# Side-chain substitutions in a minibinder against an ArsR-type HTH protein

The surface covered by the binder was largely helical, with hydrophobic side chains interspersed among polar and basic ones. It belonged to an HTH arsR-type domain-containing protein from *Heyndrickxia sporothermodurans*, possibly represented here by a single domain. All structures and binding outcomes below were computed, and none was measured experimentally.

Target sequence: MQMNKIVEFHKALGDLTRVRIIALLQQGPLHGQAIAGKLGLKPPTITHHMAKLREVGLIRERRDKNTIYFSLNEKILEGSAMAILSVGGIVKSSMKTK

Starting binder sequence: SDDDAESIRRYLARLRRLATYNAFVQDFIRSIKAFLAEEEEEEEEDEEERRRRRRRRREVEELLRILEEHAKAFEKNLRELISEAEELLEAAQ

The two are predicted to dock like this:
């Protein structure tokens, strides 16, 4: 059921640090050290949060030599909205007995 | 400066779009809750059918609870960032 995916997606958005990362990336791609510097966080903390965002498809990675740049997957919000509409119909249908 | 203010306005507009999306999510939650509140068991259902319906209902309710918890957290986080951006915009104008 796609509702589990929607729930996991929103779990990723429920953390202030991850929302701040998303907000920074709305202004353009950044590498991990830049994100860490802007948020005053240590690299392992950034690595943890980026892993969570990657798992739900909110970010993309691009390697340029020895540097990894992160960017938002902006199409994911449109996809999530369409998934929510679809799931609503499925849930209502599945709860009907006849 | 004018460049700074325009950059902050674009950032703020993007945050507000996320808030609009999150409001849509919360409307979705309310719609399903309303549907579940109006749903009734059929007197003619056999016991296995009633058990499956109750199980499905519990599953949906738990997922809605989790989704609502995180949507409310996201809303709070967005309000904080929007407030910060509005203060920055005032300082730049």
């Amino acid at each position: 059921m796609q509702m589990n995916k929607i729930v996991e997606f929103h779990k990723a958005l429920g953390d202030l640090t991850r929302v701040r990362i998303i907000a920074l990336l709305q202004q353009g791609p950044l590498h991990g050290q830049a994100i860490a510097g802007k948020l005053g966080l240590k690299p392992p903390t950034i690595t943890h949060h980026m892993a969570k965002l990657r798992e739900v498809g909110l970010i993309r990675e691009r390697r340029d030599k020895n540097t990894i740049y992160f960017s938002l997957n902006e199409k994911i919000l449109e996809g999530s909205a369409m998934a929510i509409l679809s799931v609503g119909g499925i849930v209502k249908s599945s709860m009907k007995t006849k | 400066s004018d460049d700074d203010a325009e950059s902050i306005r674009r950032y703020l507009a993007r945050l507000r779009r996320l808030a609009t999306y999150n409001a849509f999510v919360q409307d979705f939650i309310r719609s399903i809750k309303a549907f579940l509140a109006e749903e009734e068991e059929e007197e003619e259902e056999d016991e296995e059918e009633r058990r499956r319906r109750r199980r499905r209902r519990r599953e949906v309710e738990e997922l809605l609870r989790i989704l609502e918890e995180h949507a409310k957290a996201f809303e709070k986080n967005l309000r904080e960032l929007i407030s910060e951006a509005e203060e920055l915009l005032e300082a730049a104008q």

The 93-residue binder laid two helices across target residues from Met3 to Gln27 and from Leu77 to the C-terminal end. Each mutant was made from the running best and compared with it.

## 1. Ile66 to Gln

Replacing Ile66 with Gln, in the binder's second helix, gave a large predicted gain. Both side chains packed against target Val7, so the contacts did not explain the difference. Glutamine may suit a partly exposed position, where its methylenes can touch valine while its amide stays hydrated. This mutant became the running best.

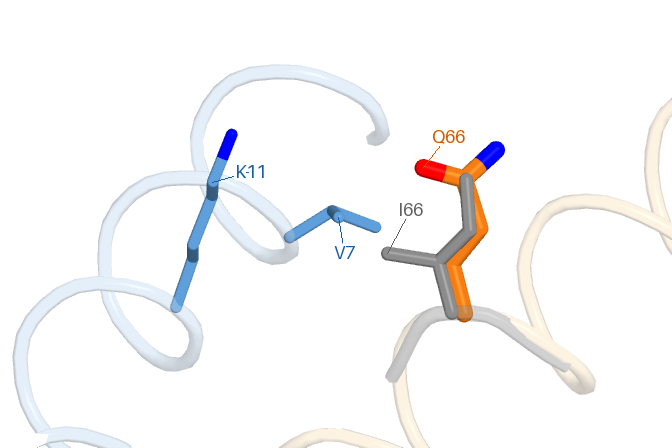
Binder Ile66 to Gln beside target Val7 and Lys11, with the old side chain gray, the new one orange and target residues blue. The close-ups each come from a single predicted structure, whose polar contacts are dashed; only those that persist from model to model count as bonds in the text.

## 2. Arg53 to Lys

Arg53 to Lys, in the second helix, was predicted to be neutral. Arginine had rested on target Met95, whereas the shorter lysine only grazed Met95 and Thr97. Binder Glu39 also left Met95, while Leu64 and Leu67 picked up target Met3 and Val7, perhaps in compensation. Arg53 was retained.

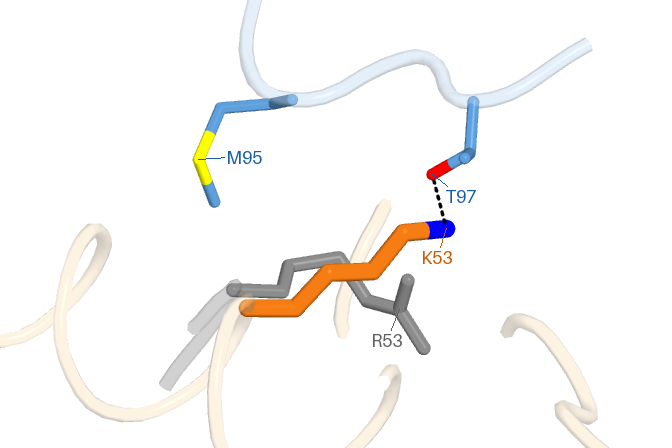
Binder Arg53 to Lys, with target Met95 and Thr97.

## 3. Asn77 to His

Substituting His for Asn77, further along that helix, was predicted to be beneficial. Asparagine had hydrogen-bonded to the backbone of target Gly14 and packed on Leu16. Histidine bonded to the backbone of both and lay against Gly14, Asp15, Leu16 and Val19, although binder Leu81 lost touch with Leu16. The imidazole probably suited this turn by combining polar nitrogens with a flat packing surface. His77 was carried forward.

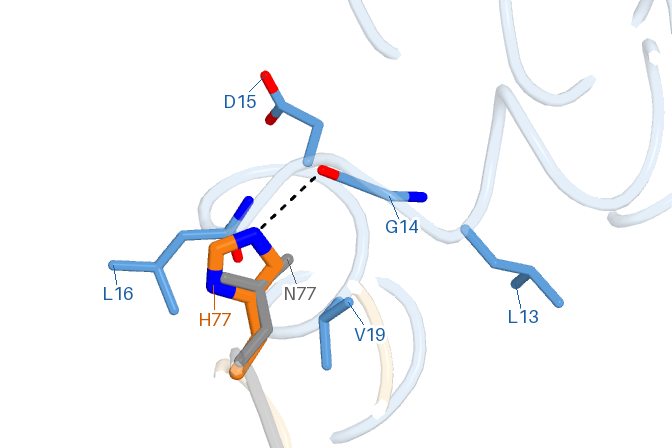
Binder Asn77 to His, with target Leu13, Gly14, Asp15, Leu16 and Val19.

## 4. Arg14 to Phe, Val60 to Tyr and Leu63 to Gln

Together, Arg14 to Phe in the first helix and Val60 to Tyr and Leu63 to Gln in the second produced a predicted gain. Phe14 gave up arginine's hydrogen bond to the backbone of target Gln26, but kept the packing there and extended it to Ile22, Ala23 and Leu72. Tyr60 preserved valine's contact with target Val91, reached Met95 and hydrogen-bonded to Ser94. Gln63, like leucine, touched target Met3.

Among nearby rearrangements, binder Ser7 gained a hydrogen bond to target Gln27, and binder His77 lost Val19. The aromatic rings plausibly covered more hydrophobic surface, but no single substitution could be credited. All three entered the running best.

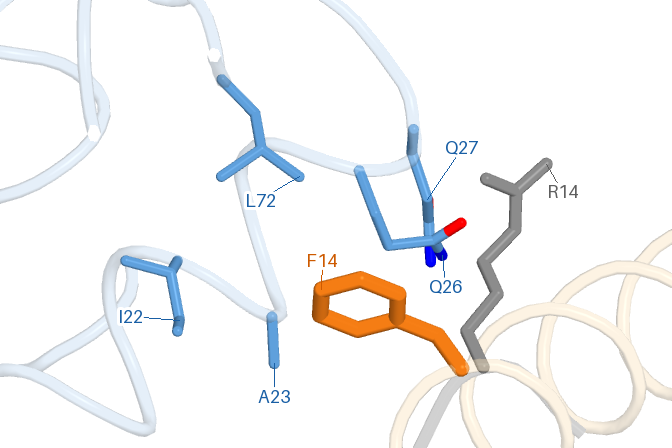
Binder Arg14 to Phe, with target Ile22, Ala23, Gln26, Gln27 and Leu72.

## 5. Ser7 to Arg, Lys33 to Arg and Glu80 to Arg

The combination of Ser7 to Arg, Lys33 to Arg and Glu80 to Arg was predicted to be neutral. In the first helix, Arg7 packed on target Gln27 instead of hydrogen-bonding to it, and neither residue at position 33 engaged the target steadily. In the second, Glu80 had only brushed target Leu16 and Arg20. Arg80 packed on Leu16 but brought positive charge near Arg20, effects that may have cancelled. None was kept.

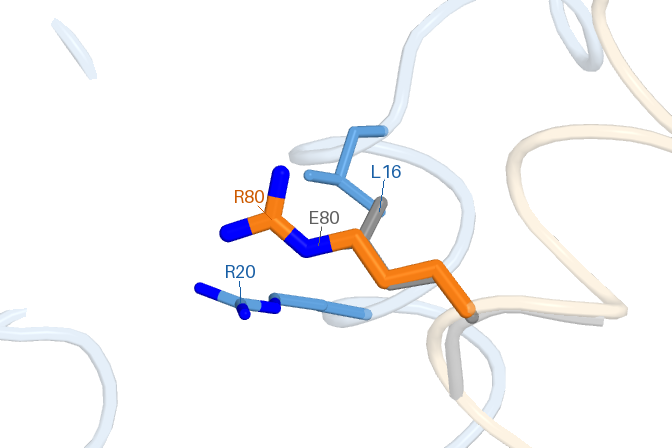
Binder Glu80 to Arg, with target Leu16 and Arg20.

## 6. Phe74 to Ala

Truncating Phe74 to Ala, in the second helix, was predicted to be deleterious. The ring had packed on target Leu13 and Val19, while alanine scarcely reached Leu13 and Gly14. The first helix also shifted its contacts, with binder Leu18 and Tyr21 leaving target Leu77 and Phe14 taking it up. This hydrophobic patch apparently needed a bulky partner, and Phe74 stayed.

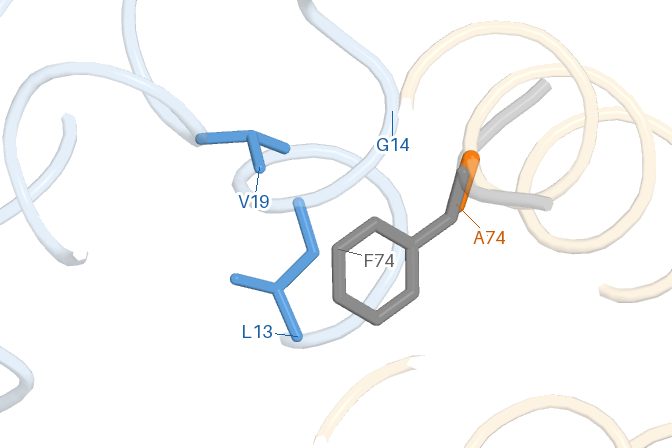
Binder Phe74 to Ala, with target Leu13, Gly14 and Val19.

## 7. Arg56 to Leu

No predicted change followed from Arg56 to Leu, in the second helix. Arginine had packed on target Ser94 and hydrogen-bonded to its backbone, whereas leucine packed on Ser94 and Met95. Binder Arg52 formed bonds to the backbone of Ser94 and Lys96, possibly replacing the lost polar contact. The running best was unchanged.

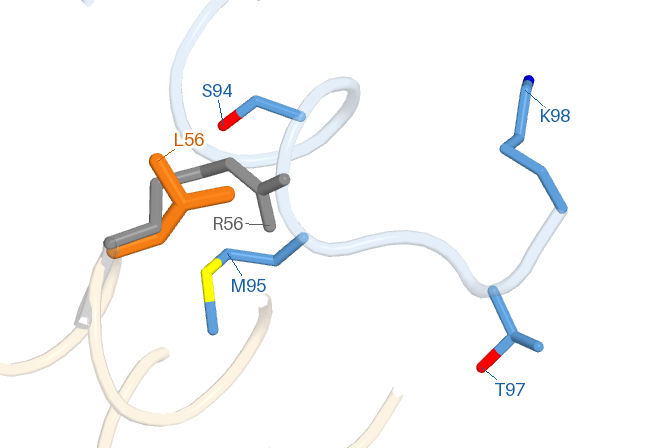
Binder Arg56 to Leu, with target Ser94, Met95, Thr97 and Lys98.

## 8. Glu49 to Met

Glu49 to Met, early in the second helix, was predicted to be neutral. Glutamate had no stable partner on the target, and methionine merely skimmed Lys98. Binder Arg53 lost its backbone bond to target Met95, and Arg56 its packing on Ser94, without evident cost. Position 49 seemed too peripheral to matter, and Glu49 remained.

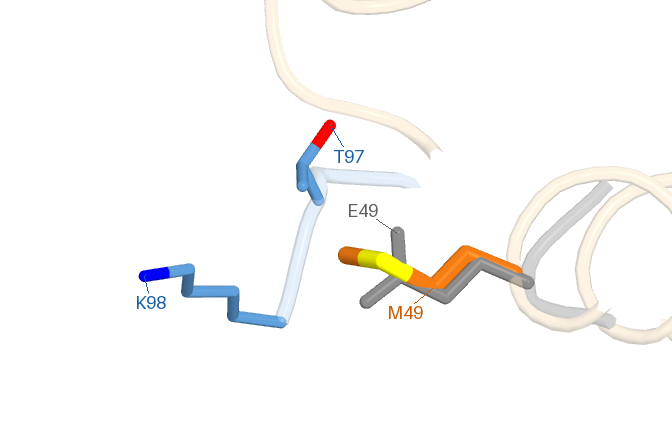
Binder Glu49 to Met, with target Thr97 and Lys98.

## 9. Tyr60 to Lys

Exchanging Tyr60 for Lys brought a predicted loss. Tyrosine's packing on target Val91 and Met95 and its hydrogen bond to Ser94 disappeared, and lysine made no lasting contact. Binder Arg53 and Arg56 also lost their backbone bonds to Met95 and Ser94. The ring may therefore have steadied this end of the target in a way that a flexible, charged chain could not. Tyr60 was kept.

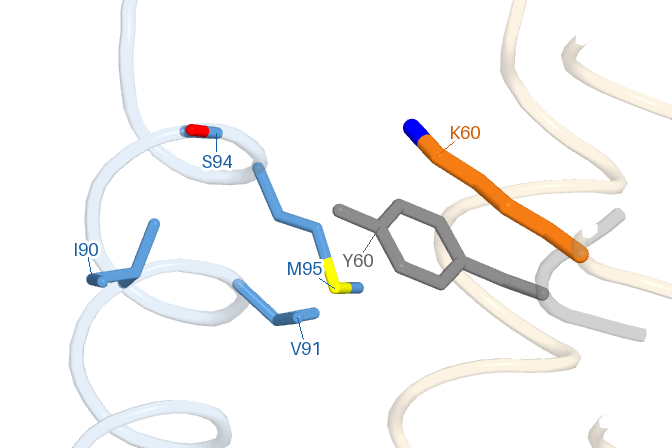
Binder Tyr60 to Lys, with target Ile90, Val91, Ser94 and Met95.

## 10. Tyr11 to Leu

In the first helix, Tyr11 to Leu gave neither a predicted gain nor a loss. Leucine maintained tyrosine's packing on target Ala23 and added Gln26. Meanwhile, binder Phe14 lost Ala23 and His77 regained Val19. An aromatic ring appeared unnecessary here, but the substitution was not adopted.

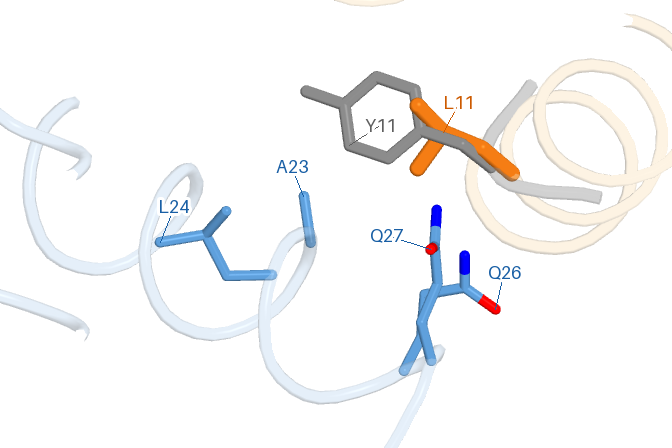
Binder Tyr11 to Leu, with target Ala23, Leu24, Gln26 and Gln27.

## 11. Ser7 to Arg

On its own, Ser7 to Arg was predicted to be neutral. As in the earlier combination, a hydrogen bond to target Gln27 gave way to packing on the same residue. An exposed hydrogen bond competes with water, which may explain why it was dispensable. Ser7 remained.

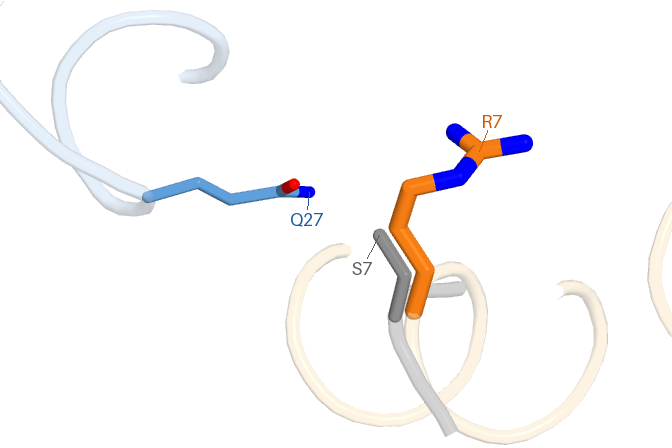
Binder Ser7 to Arg, with target Gln27.

## 12. Arg10 to Asp

Reversing a first-helix charge with Arg10 to Asp left predicted binding about the same. Both residues made only glancing contact with target Gln26, an uncharged partner unlikely to discriminate strongly between them. Arg10 was retained.

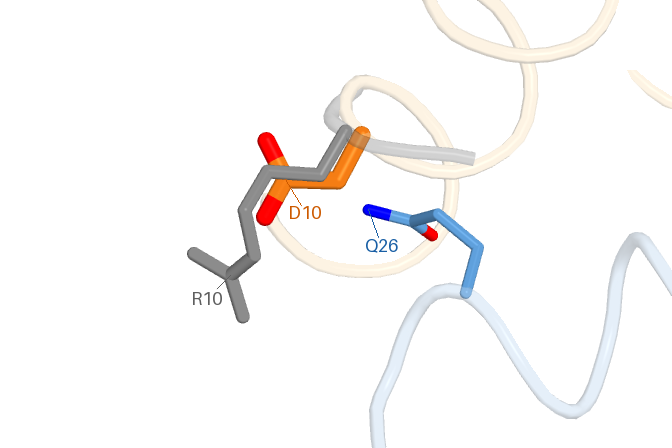
Binder Arg10 to Asp, with target Gln26.

## 13. Tyr11 to Met

The Tyr11 to Met substitution was predicted to be neutral. Methionine packed on target Ala23 as tyrosine had, suggesting that this small methyl group placed few demands on its partner's shape. The running best kept tyrosine.

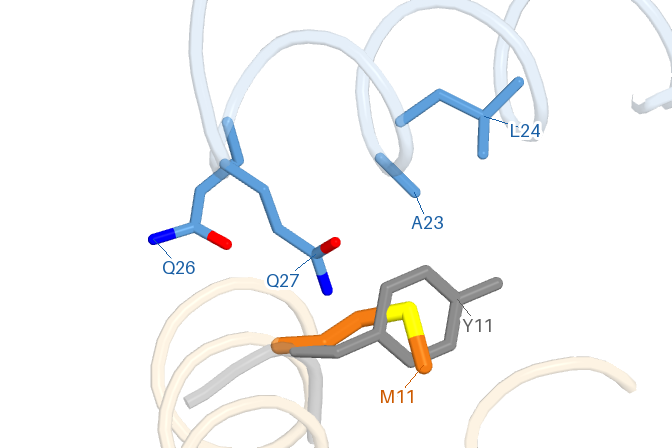
Binder Tyr11 to Met, with target Ala23, Leu24, Gln26 and Gln27.

## 14. His70 to Gly

A predicted loss resulted from His70 to Gly, in the second helix. Histidine had lain against target His10 and Lys11, whereas glycine hardly met His10 and Gly14. The missing packing was the likely cause, although glycine's poor helix propensity may have contributed. His70 stayed.

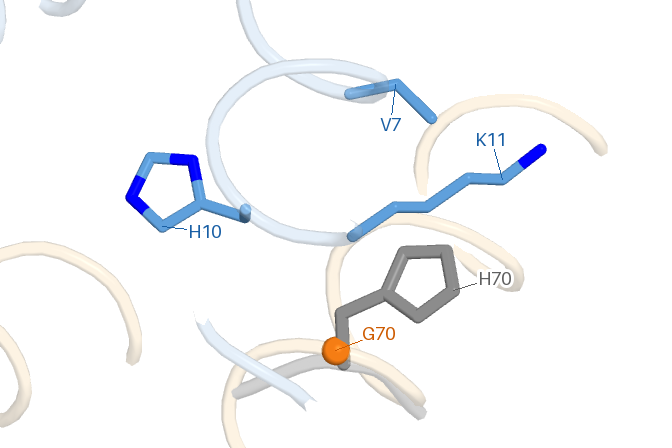
Binder His70 to Gly, with target Val7, His10 and Lys11.

## 15. Glu39 to Ala

Glu39 to Ala, in the loop between the binder's helices, was predicted to be neutral. Glutamate had touched target Met95, and alanine made no steady contact. Other binder residues also covered that methionine, probably making Glu39 redundant. The mutant was not carried forward.

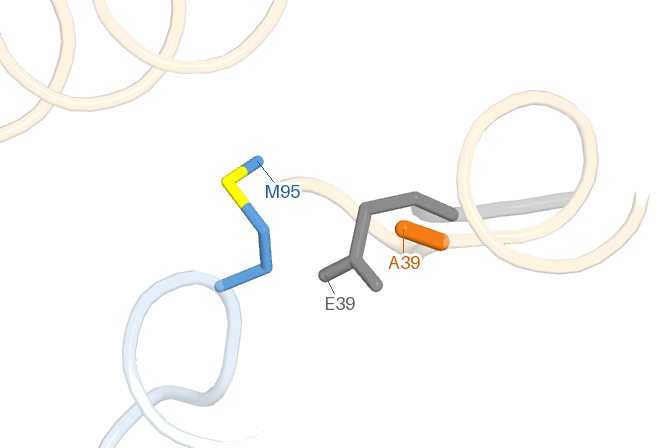
Binder Glu39 to Ala, with target Met95.

## 16. Leu81 to Arg

Leu81 to Arg, late in the second helix, was predicted to be strongly deleterious. Leucine had packed on target Leu16, Val19 and Arg20, of which arginine retained only Leu16. Contacts shifted along the first helix too, where binder Ser7 and Tyr21 lost hydrogen bonds to target Gln27 and His10, and Phe14 left Leu72. Placing a positive charge on a hydrophobic patch beside Arg20 probably disturbed the seating of the binder. Leu81 was retained.

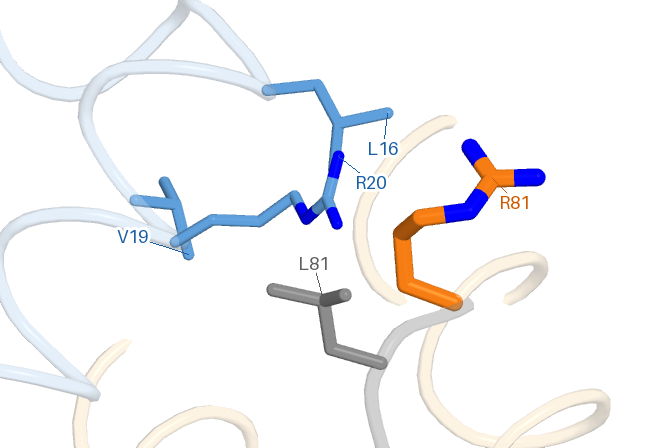
Binder Leu81 to Arg, with target Leu16, Val19 and Arg20.

## 17. Tyr11 to Arg

Changing Tyr11 to Arg had a neutral predicted effect. Packing on target Ala23 was lost and arginine only brushed Gln26 and Gln27, while binder Asp2 formed a salt bridge with target Lys38. With Leu, Met and Arg all tolerated, position 11 appeared to be a permissive edge site. The running best was unchanged.

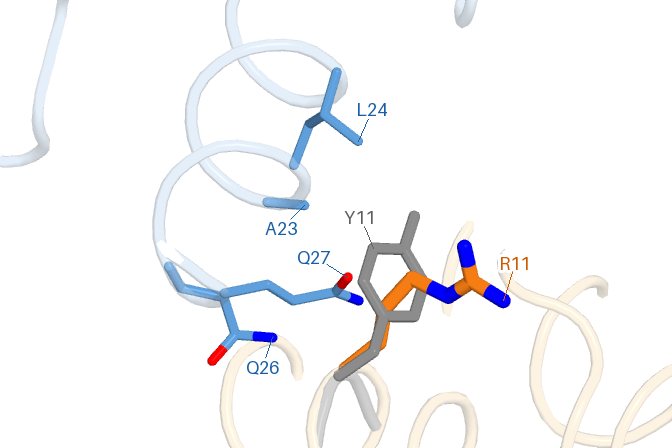
Binder Tyr11 to Arg, with target Ala23, Leu24, Gln26 and Gln27.

## The final design and the target's preferences

The best design overall was mutant 4, carrying Phe14, Tyr60, Gln63, Gln66 and His77. It showed a large predicted gain over the start, and its interface was modelled with confidence.

Final binder sequence: SDDDAESIRRYLAFLRRLATYNAFVQDFIRSIKAFLAEEEEEEEEDEEERRRRRRRRREYEEQLRQLEEHAKAFEKHLRELISEAEELLEAAQ

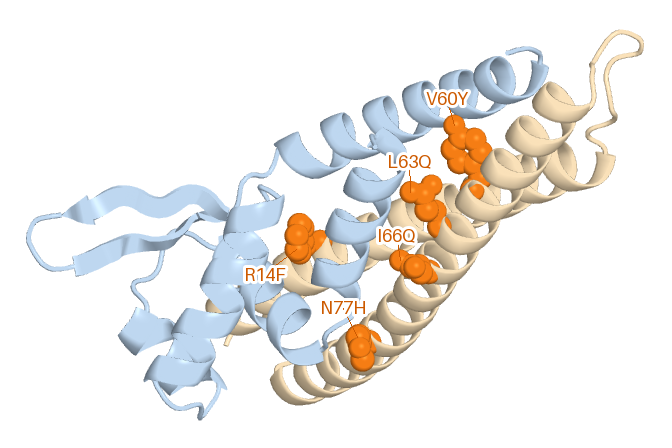
The final complex, with the target pale blue, the binder pale orange and side chains that differ from the start as orange spheres.

The predictions favored hydrophobic bulk at binder positions 74 and 81, with Phe over target Leu13 and Val19, and Leu against Leu16, Val19 and Arg20. Nearby, they favored His77 for bonding to the backbone of target Gly14 and Leu16, and His70 for packing on His10 and Lys11. Gln was strongly preferred to Ile at binder position 66, for reasons that remained unclear.

Tyr60 suited target Val91, Ser94 and Met95 better than lysine did. Phe14 covered target Ile22, Ala23 and Leu72, though it was introduced only in combination. Binder Tyr21, Phe24 and Phe28 together covered target His10, Ala81, Ile84 and Leu85, and Glu84 paired with Arg20, but these positions were never varied.

Binder positions 7, 10, 11, 39, 49, 53 and 56 tolerated the substitutions tried without predicted benefit. The changes to avoid, according to the predictions, were stripping the side chains at 70 and 74 and introducing positive charge at 60 or, above all, 81.